# Mutating a minibinder against an Acinetobacter AraC/XylS-type protein

The target is an HTH araC/xylS-type domain-containing protein from Acinetobacter.

Target sequence: MKDTYLDLLLENLVNKKILYKREKSIQTLPNIALKLKEILHESLFHDLDLQTLSTLVKTDRFYINRVFKKNFNCSPHQYLIQLRLNKAKELLRKGLSATTVASYLCFSDQSHLGRWFKRCYGITLNQYQKACTNVLDIF

Starting binder sequence: DKREIAKAIRKILKAFDSSGSDTVKVILKILKEVLKKIKGTNKKLDKLIEELLFFIANADKTNDDEEFDEYSDLIDQILDEMEELLDELED

Modelled complex:
Amino acid sequence: MKDTYLDLLLENLVNKKILYKREKSIQTLPNIALKLKEILHESLFHDLDLQTLSTLVKTDRFYINRVFKKNFNCSPHQYLIQLRLNKAKELLRKGLSATTVASYLCFSDQSHLGRWFKRCYGITLNQYQKACTNVLDIF
Amino acid sequence: DKREIAKAIRKILKAFDSSGSDTVKVILKILKEVLKKIKGTNKKLDKLIEELLFFIANADKTNDDEEFDEYSDLIDQILDEMEELLDELED
Repeated sequence: MKDTYLDLLLENLVNKKILYKREKSIQTLPNIALKLKEILHESLFHDLDLQTLSTLVKTDRFYINRVFKKNFNCSPHQYLIQLRLNKAKELLRKGLSATTVASYLCFSDQSHLGRWFKRCYGITLNQYQKACTNVLDIF
Repeated sequence: DKREIAKAIRKILKAFDSSGSDTVKVILKILKEVLKKIKGTNKKLDKLIEELLFFIANADKTNDDEEFDEYSDLIDQILDEMEELLDELED
């Protein structure tokens, strides 16, 4: 219960509601935007860059970026980062170190994960980990 | 005529938004030719077209997705500023 509230609070500090709302409108999306979203969801744990994505869907990086931003209000790269940060919260709650989580989710290092985590959620990795420990202590 | 210039540029920007493969090189070529023809008629428009050319070229050049995102955001900002300017020119 308290972990769910904490996650909802963090998600409300960033524009993640926009991503959730756009996914609920999925049946009106262009075919290529849906294909891009699916590939990004499949790529949580392995490297994927815009050039590779361009090759997979056989169109240029500019078109991919523009069509995805039009439909999801963020770039494919930002979307993948958001997905990975969501998984990072889960792994940190399970007790994995920030270094291990960064490696698992293809961030270059803990600092890279930390910068994106704070940018998207407004609090540091350390603040989140402490909040998770306090909630677990209550239970 | 300022109105005809604005209409031509809007067509180019619309092509940029809707195109697939190889479009960036075509858009760069078209924008360079438009700048040559209109340079000096509106200094703000000249600057916006020059900035747009610069950001698109650098986005095309980079292999870093974070850098690509930064240029893409700058491109979007320039496109918004151009839409406002084009509205003024059509009035």

Every structure and every change in binding described here comes from computation, not from measurement.

## Round 1: D76Y

Asp76, in the binder's fourth helix, forms salt bridges with the target's Arg66 and Lys69. Due to D76Y, the predicted interaction is severely undermined. The binder adopts a different pose, with Tyr76 hydrogen bonding to target Arg115 and resting against Trp116 and Arg119. A bulky, neutral ring probably cannot replace a compact carboxylate between two positive side chains. The starting design remains the baseline.

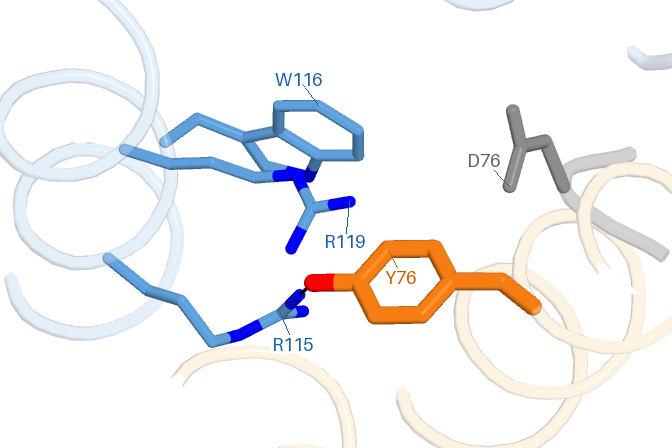
D76Y near target Arg115, Trp116 and Arg119, with the old binder laid onto the new pose, the old side chain gray, the new one orange and target residues blue. Dashes in these pictures mark polar contacts in a single prediction; the discussion ignores those that don't recur across predictions.

## Round 2: F68M

Binder Phe68, also in helix 4, lies against target Leu50, Arg61, Phe62 and Asn65. The F68M variant is predicted to perform on par with the baseline. Met68 keeps all these partners except Arg61, and the pose shifts. Binder Ala59 loses its contacts, while Val24, Ile27 and Asp69 gain new ones, which may compensate. Phe68 stays.

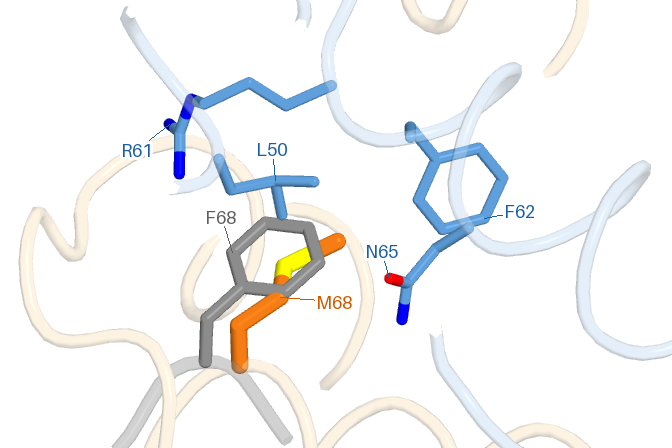
F68M with target Leu50, Arg61, Phe62 and Asn65.

## Round 3: D73N

Asp73 in binder helix 4 makes a salt bridge with target Lys69. For D73N, predicted binding is steady. The neutral amide only grazes Lys69, so this bridge seems dispensable, perhaps because binder Asp76 also pairs with that lysine. The mutation is not kept.

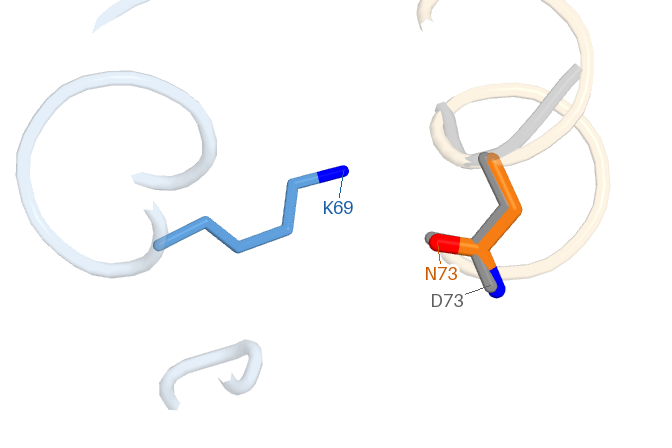
D73N beside target Lys69, with the old binder laid onto the new pose.

## Round 4: S19T

Ser19, in the loop between the binder's first two helices, just brushes target Tyr63. Due to S19T, the modelled interaction is reinforced. Thr19 now nestles against Tyr63, and the pose shifts so that binder Thr23 and Val24 make backbone hydrogen bonds to target Asp60. Threonine's extra methyl group likely gives the ring a better surface to meet, and its branching may steady the loop. This variant becomes the baseline.

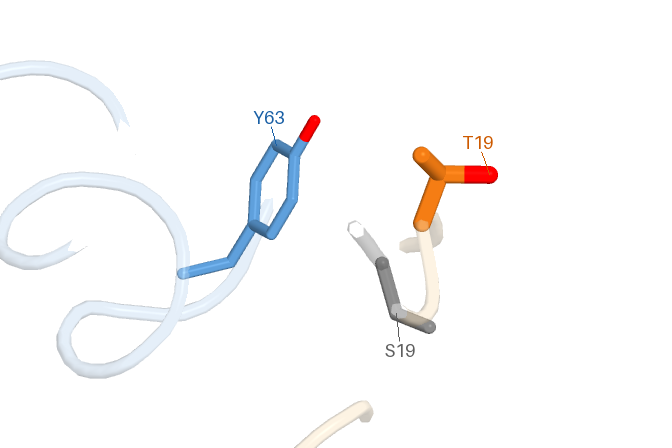
S19T beside target Tyr63, with the old binder laid onto the new pose.

## Round 5: E90M

Glu90, at the end of binder helix 4, has no lasting contact with the target. The E90M variant performs about as well as the baseline in the prediction. Met90 makes no lasting contact either, so its hydrophobic side chain apparently has nothing to add. Glu90 stays.

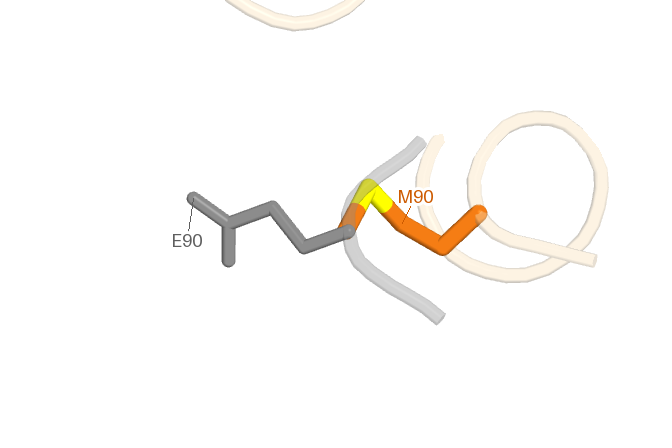
E90M, with no target residue close enough to be drawn.

## Round 6: D69N

In the baseline, Asp69 of binder helix 4 hydrogen bonds to target Ser75. For D69N, predicted binding is lower. Asn69 bonds to target Asn65 and His77 instead. The two side chains are nearly the same shape, which suggests that the negative charge, or the ability to accept hydrogen bonds at both tips, matters here. The mutation is dropped.

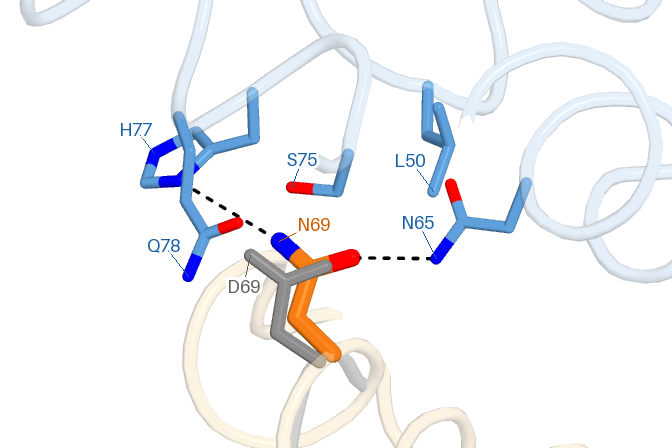
D69N among target Leu50, Asn65, Ser75, His77 and Gln78.

## Round 7: D69H

The same binder aspartate, with its bond to target Ser75, now changes to histidine. Due to D69H, the computed interaction is greatly weakened. His69 still bonds to Ser75, and it also bonds to and leans on target Gln78, so the contacts alone do not explain the drop. Both replacements remove the charge, and the ring's bulk may add a further cost. Asp69 stays.

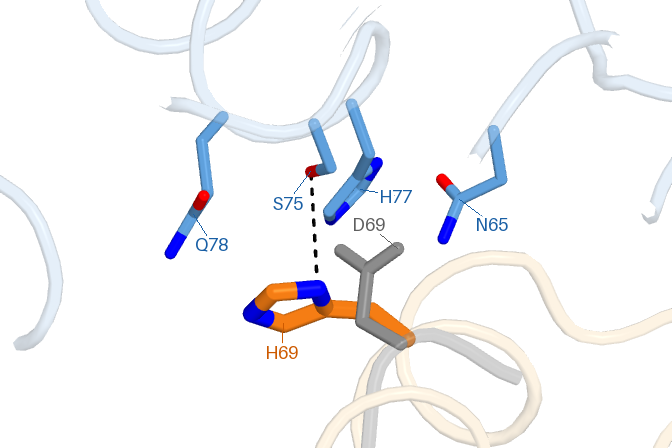
D69H with target Asn65, Ser75, His77 and Gln78.

## Round 8: V24T

Val24, in binder helix 2, touches target Phe62 and makes a backbone hydrogen bond to target Asp60. The V24T variant is predicted to match the baseline. The similarly shaped Thr24 keeps both contacts and adds a hydrogen bond to that aspartate. However, binder Thr23 loses its backbone bond there, and the binder's own Asp60 leaves Phe62. The gains and losses may cancel, and Val24 is retained.

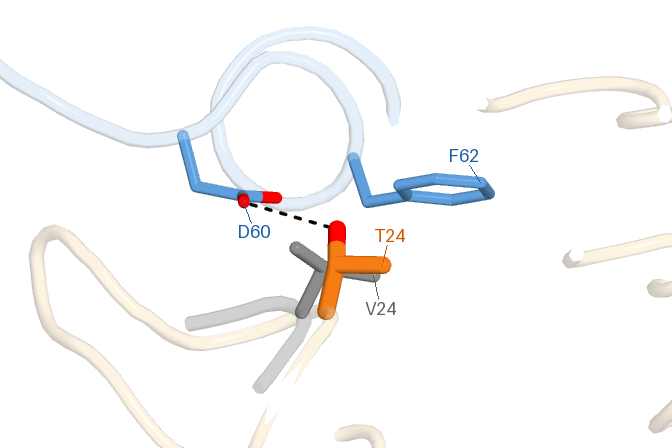
V24T with target Asp60 and Phe62.

## Round 9: S72H

Ser72 in binder helix 4 hydrogen bonds to target Asn65 and Lys69. For S72H, predicted binding is higher. His72 keeps a bond to Lys69 and fits against target Phe62, Asn65, Arg66 and Lys69. The ring probably fills space that serine left empty while still offering a polar atom. Elsewhere, binder Asp69 gains a bond to Asn65, and the backbone of binder Gly20 bonds to that of target Asp60. S19T/S72H becomes the baseline.

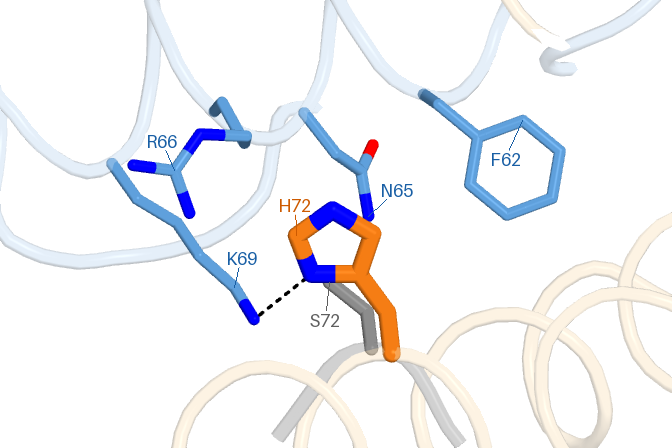
S72H with target Phe62, Asn65, Arg66 and Lys69.

## Round 10: F16L

Phe16, in binder helix 1, rests against target Arg66. Due to F16L, the predicted interaction is badly undermined. Leu16 has no stable contact with the target, and the nearby binder residues Thr19, Gly20 and Thr23 lose their hold on target Tyr63 and Asp60. Aromatic rings pair well with arginine, and leucine likely lacks the reach and flat face to do the same. Phe16 stays.

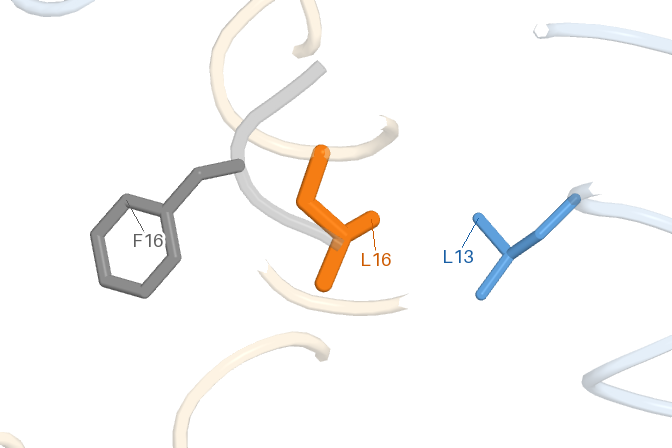
F16L and target Leu13, with the old binder laid onto the new pose.

## Round 11: D87F

Asp87, late in binder helix 4, makes no persistent target contact. Against the target, the D87F variant is predicted to perform worse than the baseline. Phe87 finds no partner either. Binder Asp17 gains a salt bridge with target Arg66, while binder Thr23 loses touch with target Asp60. These remote changes offer no clear explanation, and the mutation is discarded.

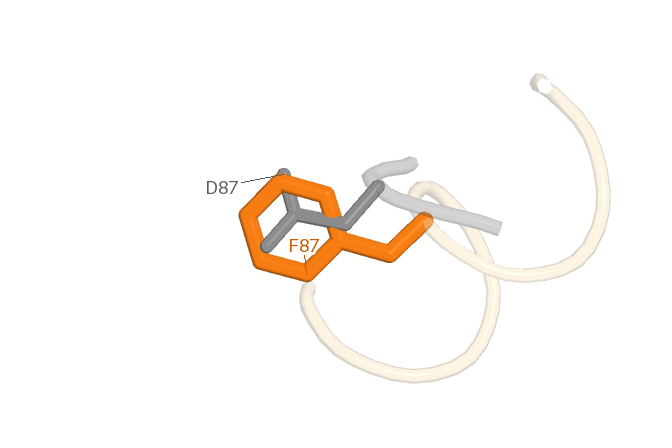
D87F, with no target residue near enough to be shown.

## Round 12: V24T

V24T returns, now with His72 present and binder Val24 touching only target Phe62. This time, predicted binding is lower. Thr24 still meets Phe62 but makes no hydrogen bond to target Asp60, and binder Gly20 and Thr23 lose their contacts with that aspartate, although binder Phe16 gains a backbone bond to target Arg66. A hydroxyl here may be tolerable only when it finds a partner, as in round 8. Val24 stays.

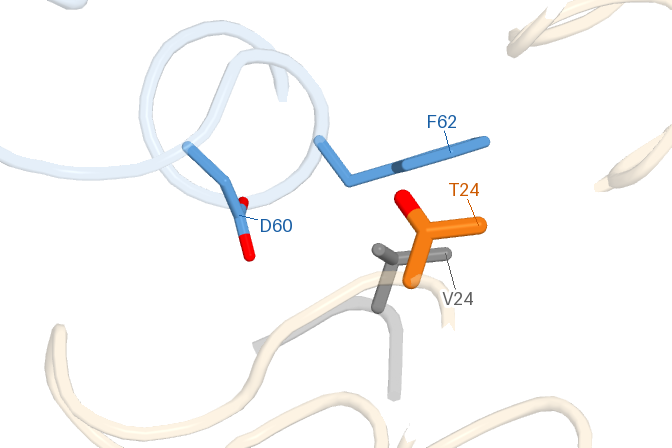
V24T in the S19T/S72H binder, with target Asp60 and Phe62.

## Round 13: D76E

Binder Asp76 still forms salt bridges with target Arg66 and Lys69. Due to D76E, the expected interaction is sharply weakened. The variant has no reliably predicted pose, so its contacts cannot be read. Glutamate preserves the charge but is longer, and together with D76Y this suggests that the site needs aspartate's short reach. The baseline is unchanged.

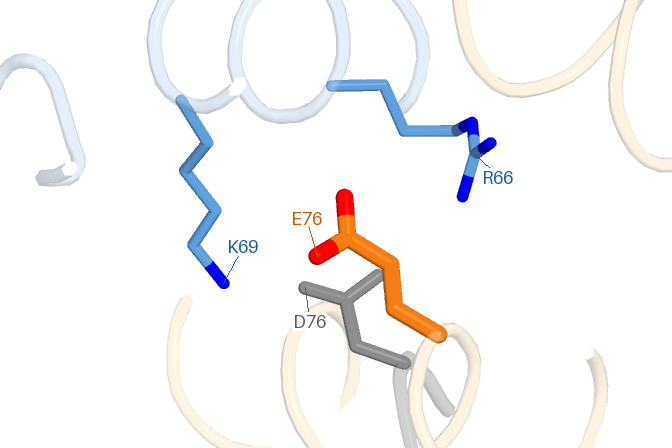
D76E near target Arg66 and Lys69, with the variant laid onto the earlier design's pose.

## Round 14: F68M

F68M is tried on the current baseline, where binder Phe68 still contacts target Leu50, Arg61, Phe62 and Asn65. The variant is predicted to perform worse than the baseline. Met68 reaches only Leu50 and Arg61. Binder Phe16 moves from target Arg66 to Phe62, and binder Gly20 and Thr23 let go of target Asp60. Methionine covers less than the ring in both attempts, and the compensation that seemed possible in round 2 apparently falls short here. Phe68 stays.

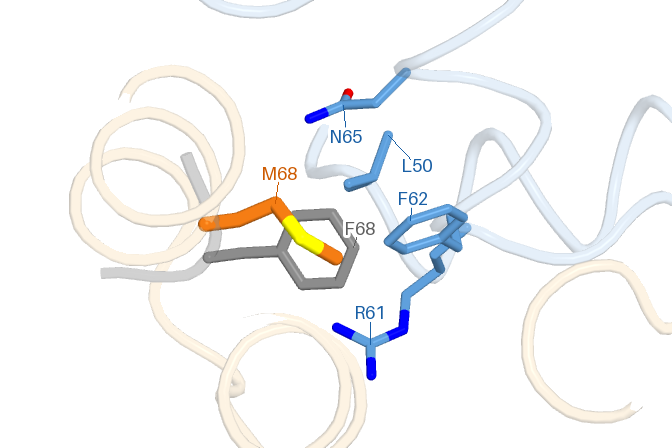
F68M in the S19T/S72H binder, with target Leu50, Arg61, Phe62 and Asn65.

## Round 15: A59Q

Ala59, in binder helix 3, sits against target Phe62 and hydrogen bonds through its backbone to target Arg61. For A59Q, predicted binding is much lower. Gln59 only skims those residues, binder Phe68 and His72 lose contact with Phe62, and binder Gly20 loses its backbone bond. The longer, polar side chain probably does not fit where alanine allows a close approach. The mutation is dropped.

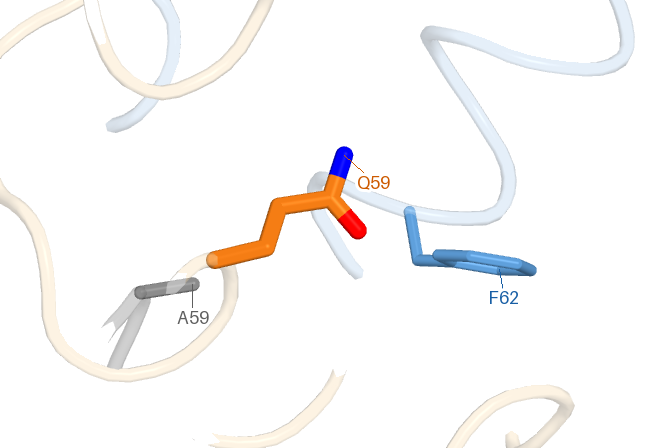
A59Q beside target Phe62.

## Round 16: I56V

Ile56, in binder helix 3, also touches target Phe62. Due to I56V, the modelled interaction is strongly undermined. Val56 still meets the ring, but binder Gly20 and Thr23 lose target Asp60, and binder Asp69 loses its bond to target Asn65. Removing a single carbon may loosen the fit around Phe62 enough to disturb these other contacts. Ile56 stays.

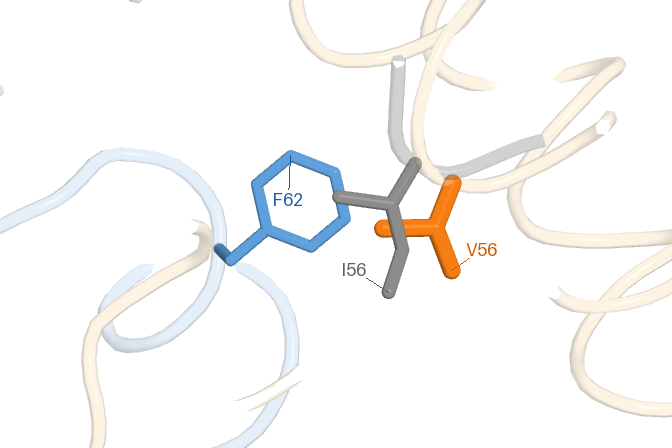
I56V beside target Phe62.

## Round 17: D60E

The binder's Asp60, in helix 3, makes a backbone hydrogen bond to target Arg61 and lies against target Phe62. The D60E variant is predicted to perform worse than the baseline. Glu60 keeps both contacts, so they do not explain the decline. The longer side chain may nudge the binder, since its Gly20 and Thr23 lose the target's Asp60 as Phe16, Thr23 and Val24 pick up other contacts. The mutation is not kept.

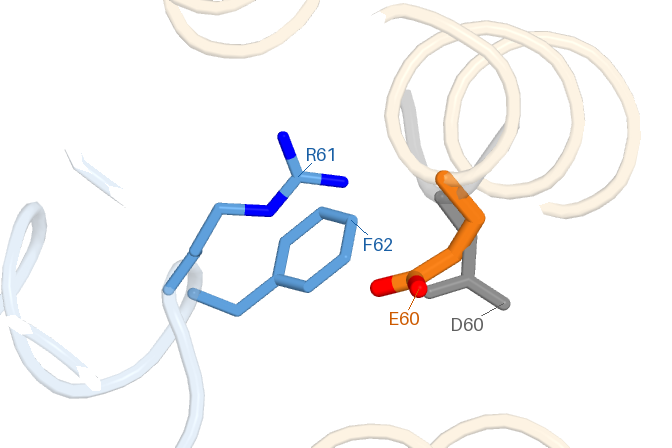
D60E with target Arg61 and Phe62.

## The best design and what the target favors

The best design is S19T/S72H. It is predicted to bind far better than the starting design, and its interface is modelled with confidence.

Final binder sequence: DKREIAKAIRKILKAFDSTGSDTVKVILKILKEVLKKIKGTNKKLDKLIEELLFFIANADKTNDDEEFDEYHDLIDQILDEMEELLDELED

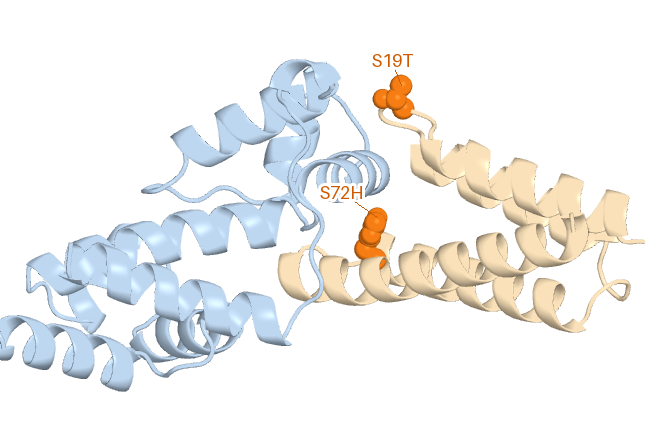
The whole final complex, with the target pale blue, the binder pale orange and the side chains that differ from the start as orange spheres.

The predictions favor a close, largely hydrophobic fit around target Phe62, supplied by binder Val24, Ile56, Ala59, Asp60, Phe68, His72 and Ile75. Within this group, they prefer nonpolar valine at 24, the full length of isoleucine at 56, a small side chain at 59, a short acid at 60, an aromatic ring at 68 and a ring that can hydrogen bond at 72.

Around that center, they favor binder Phe16 against target Arg66 and binder Thr19 against target Tyr63. They also favor aspartate at binder position 76, facing target Arg66 and Lys69, and at 69, facing target Asn65 and Ser75. The charge at binder position 73 appears optional. Binder Thr62, Asp65 and Glu66 extend the modelled interface over target Arg61, Leu50, His77 and Trp116, but their side-chain preferences are untested.

The predictions argue against lengthening binder Asp60 or Asp76, neutralizing Asp69, enlarging Ala59, or trimming Phe16 or Ile56. Hydrophobic residues at the binder's distant positions 87 and 90 bring no predicted gain. Many weaker variants also lose the contacts of binder Gly20 and Thr23 with target Asp60, so a promising mutation is one that improves its own fit while leaving those contacts in place.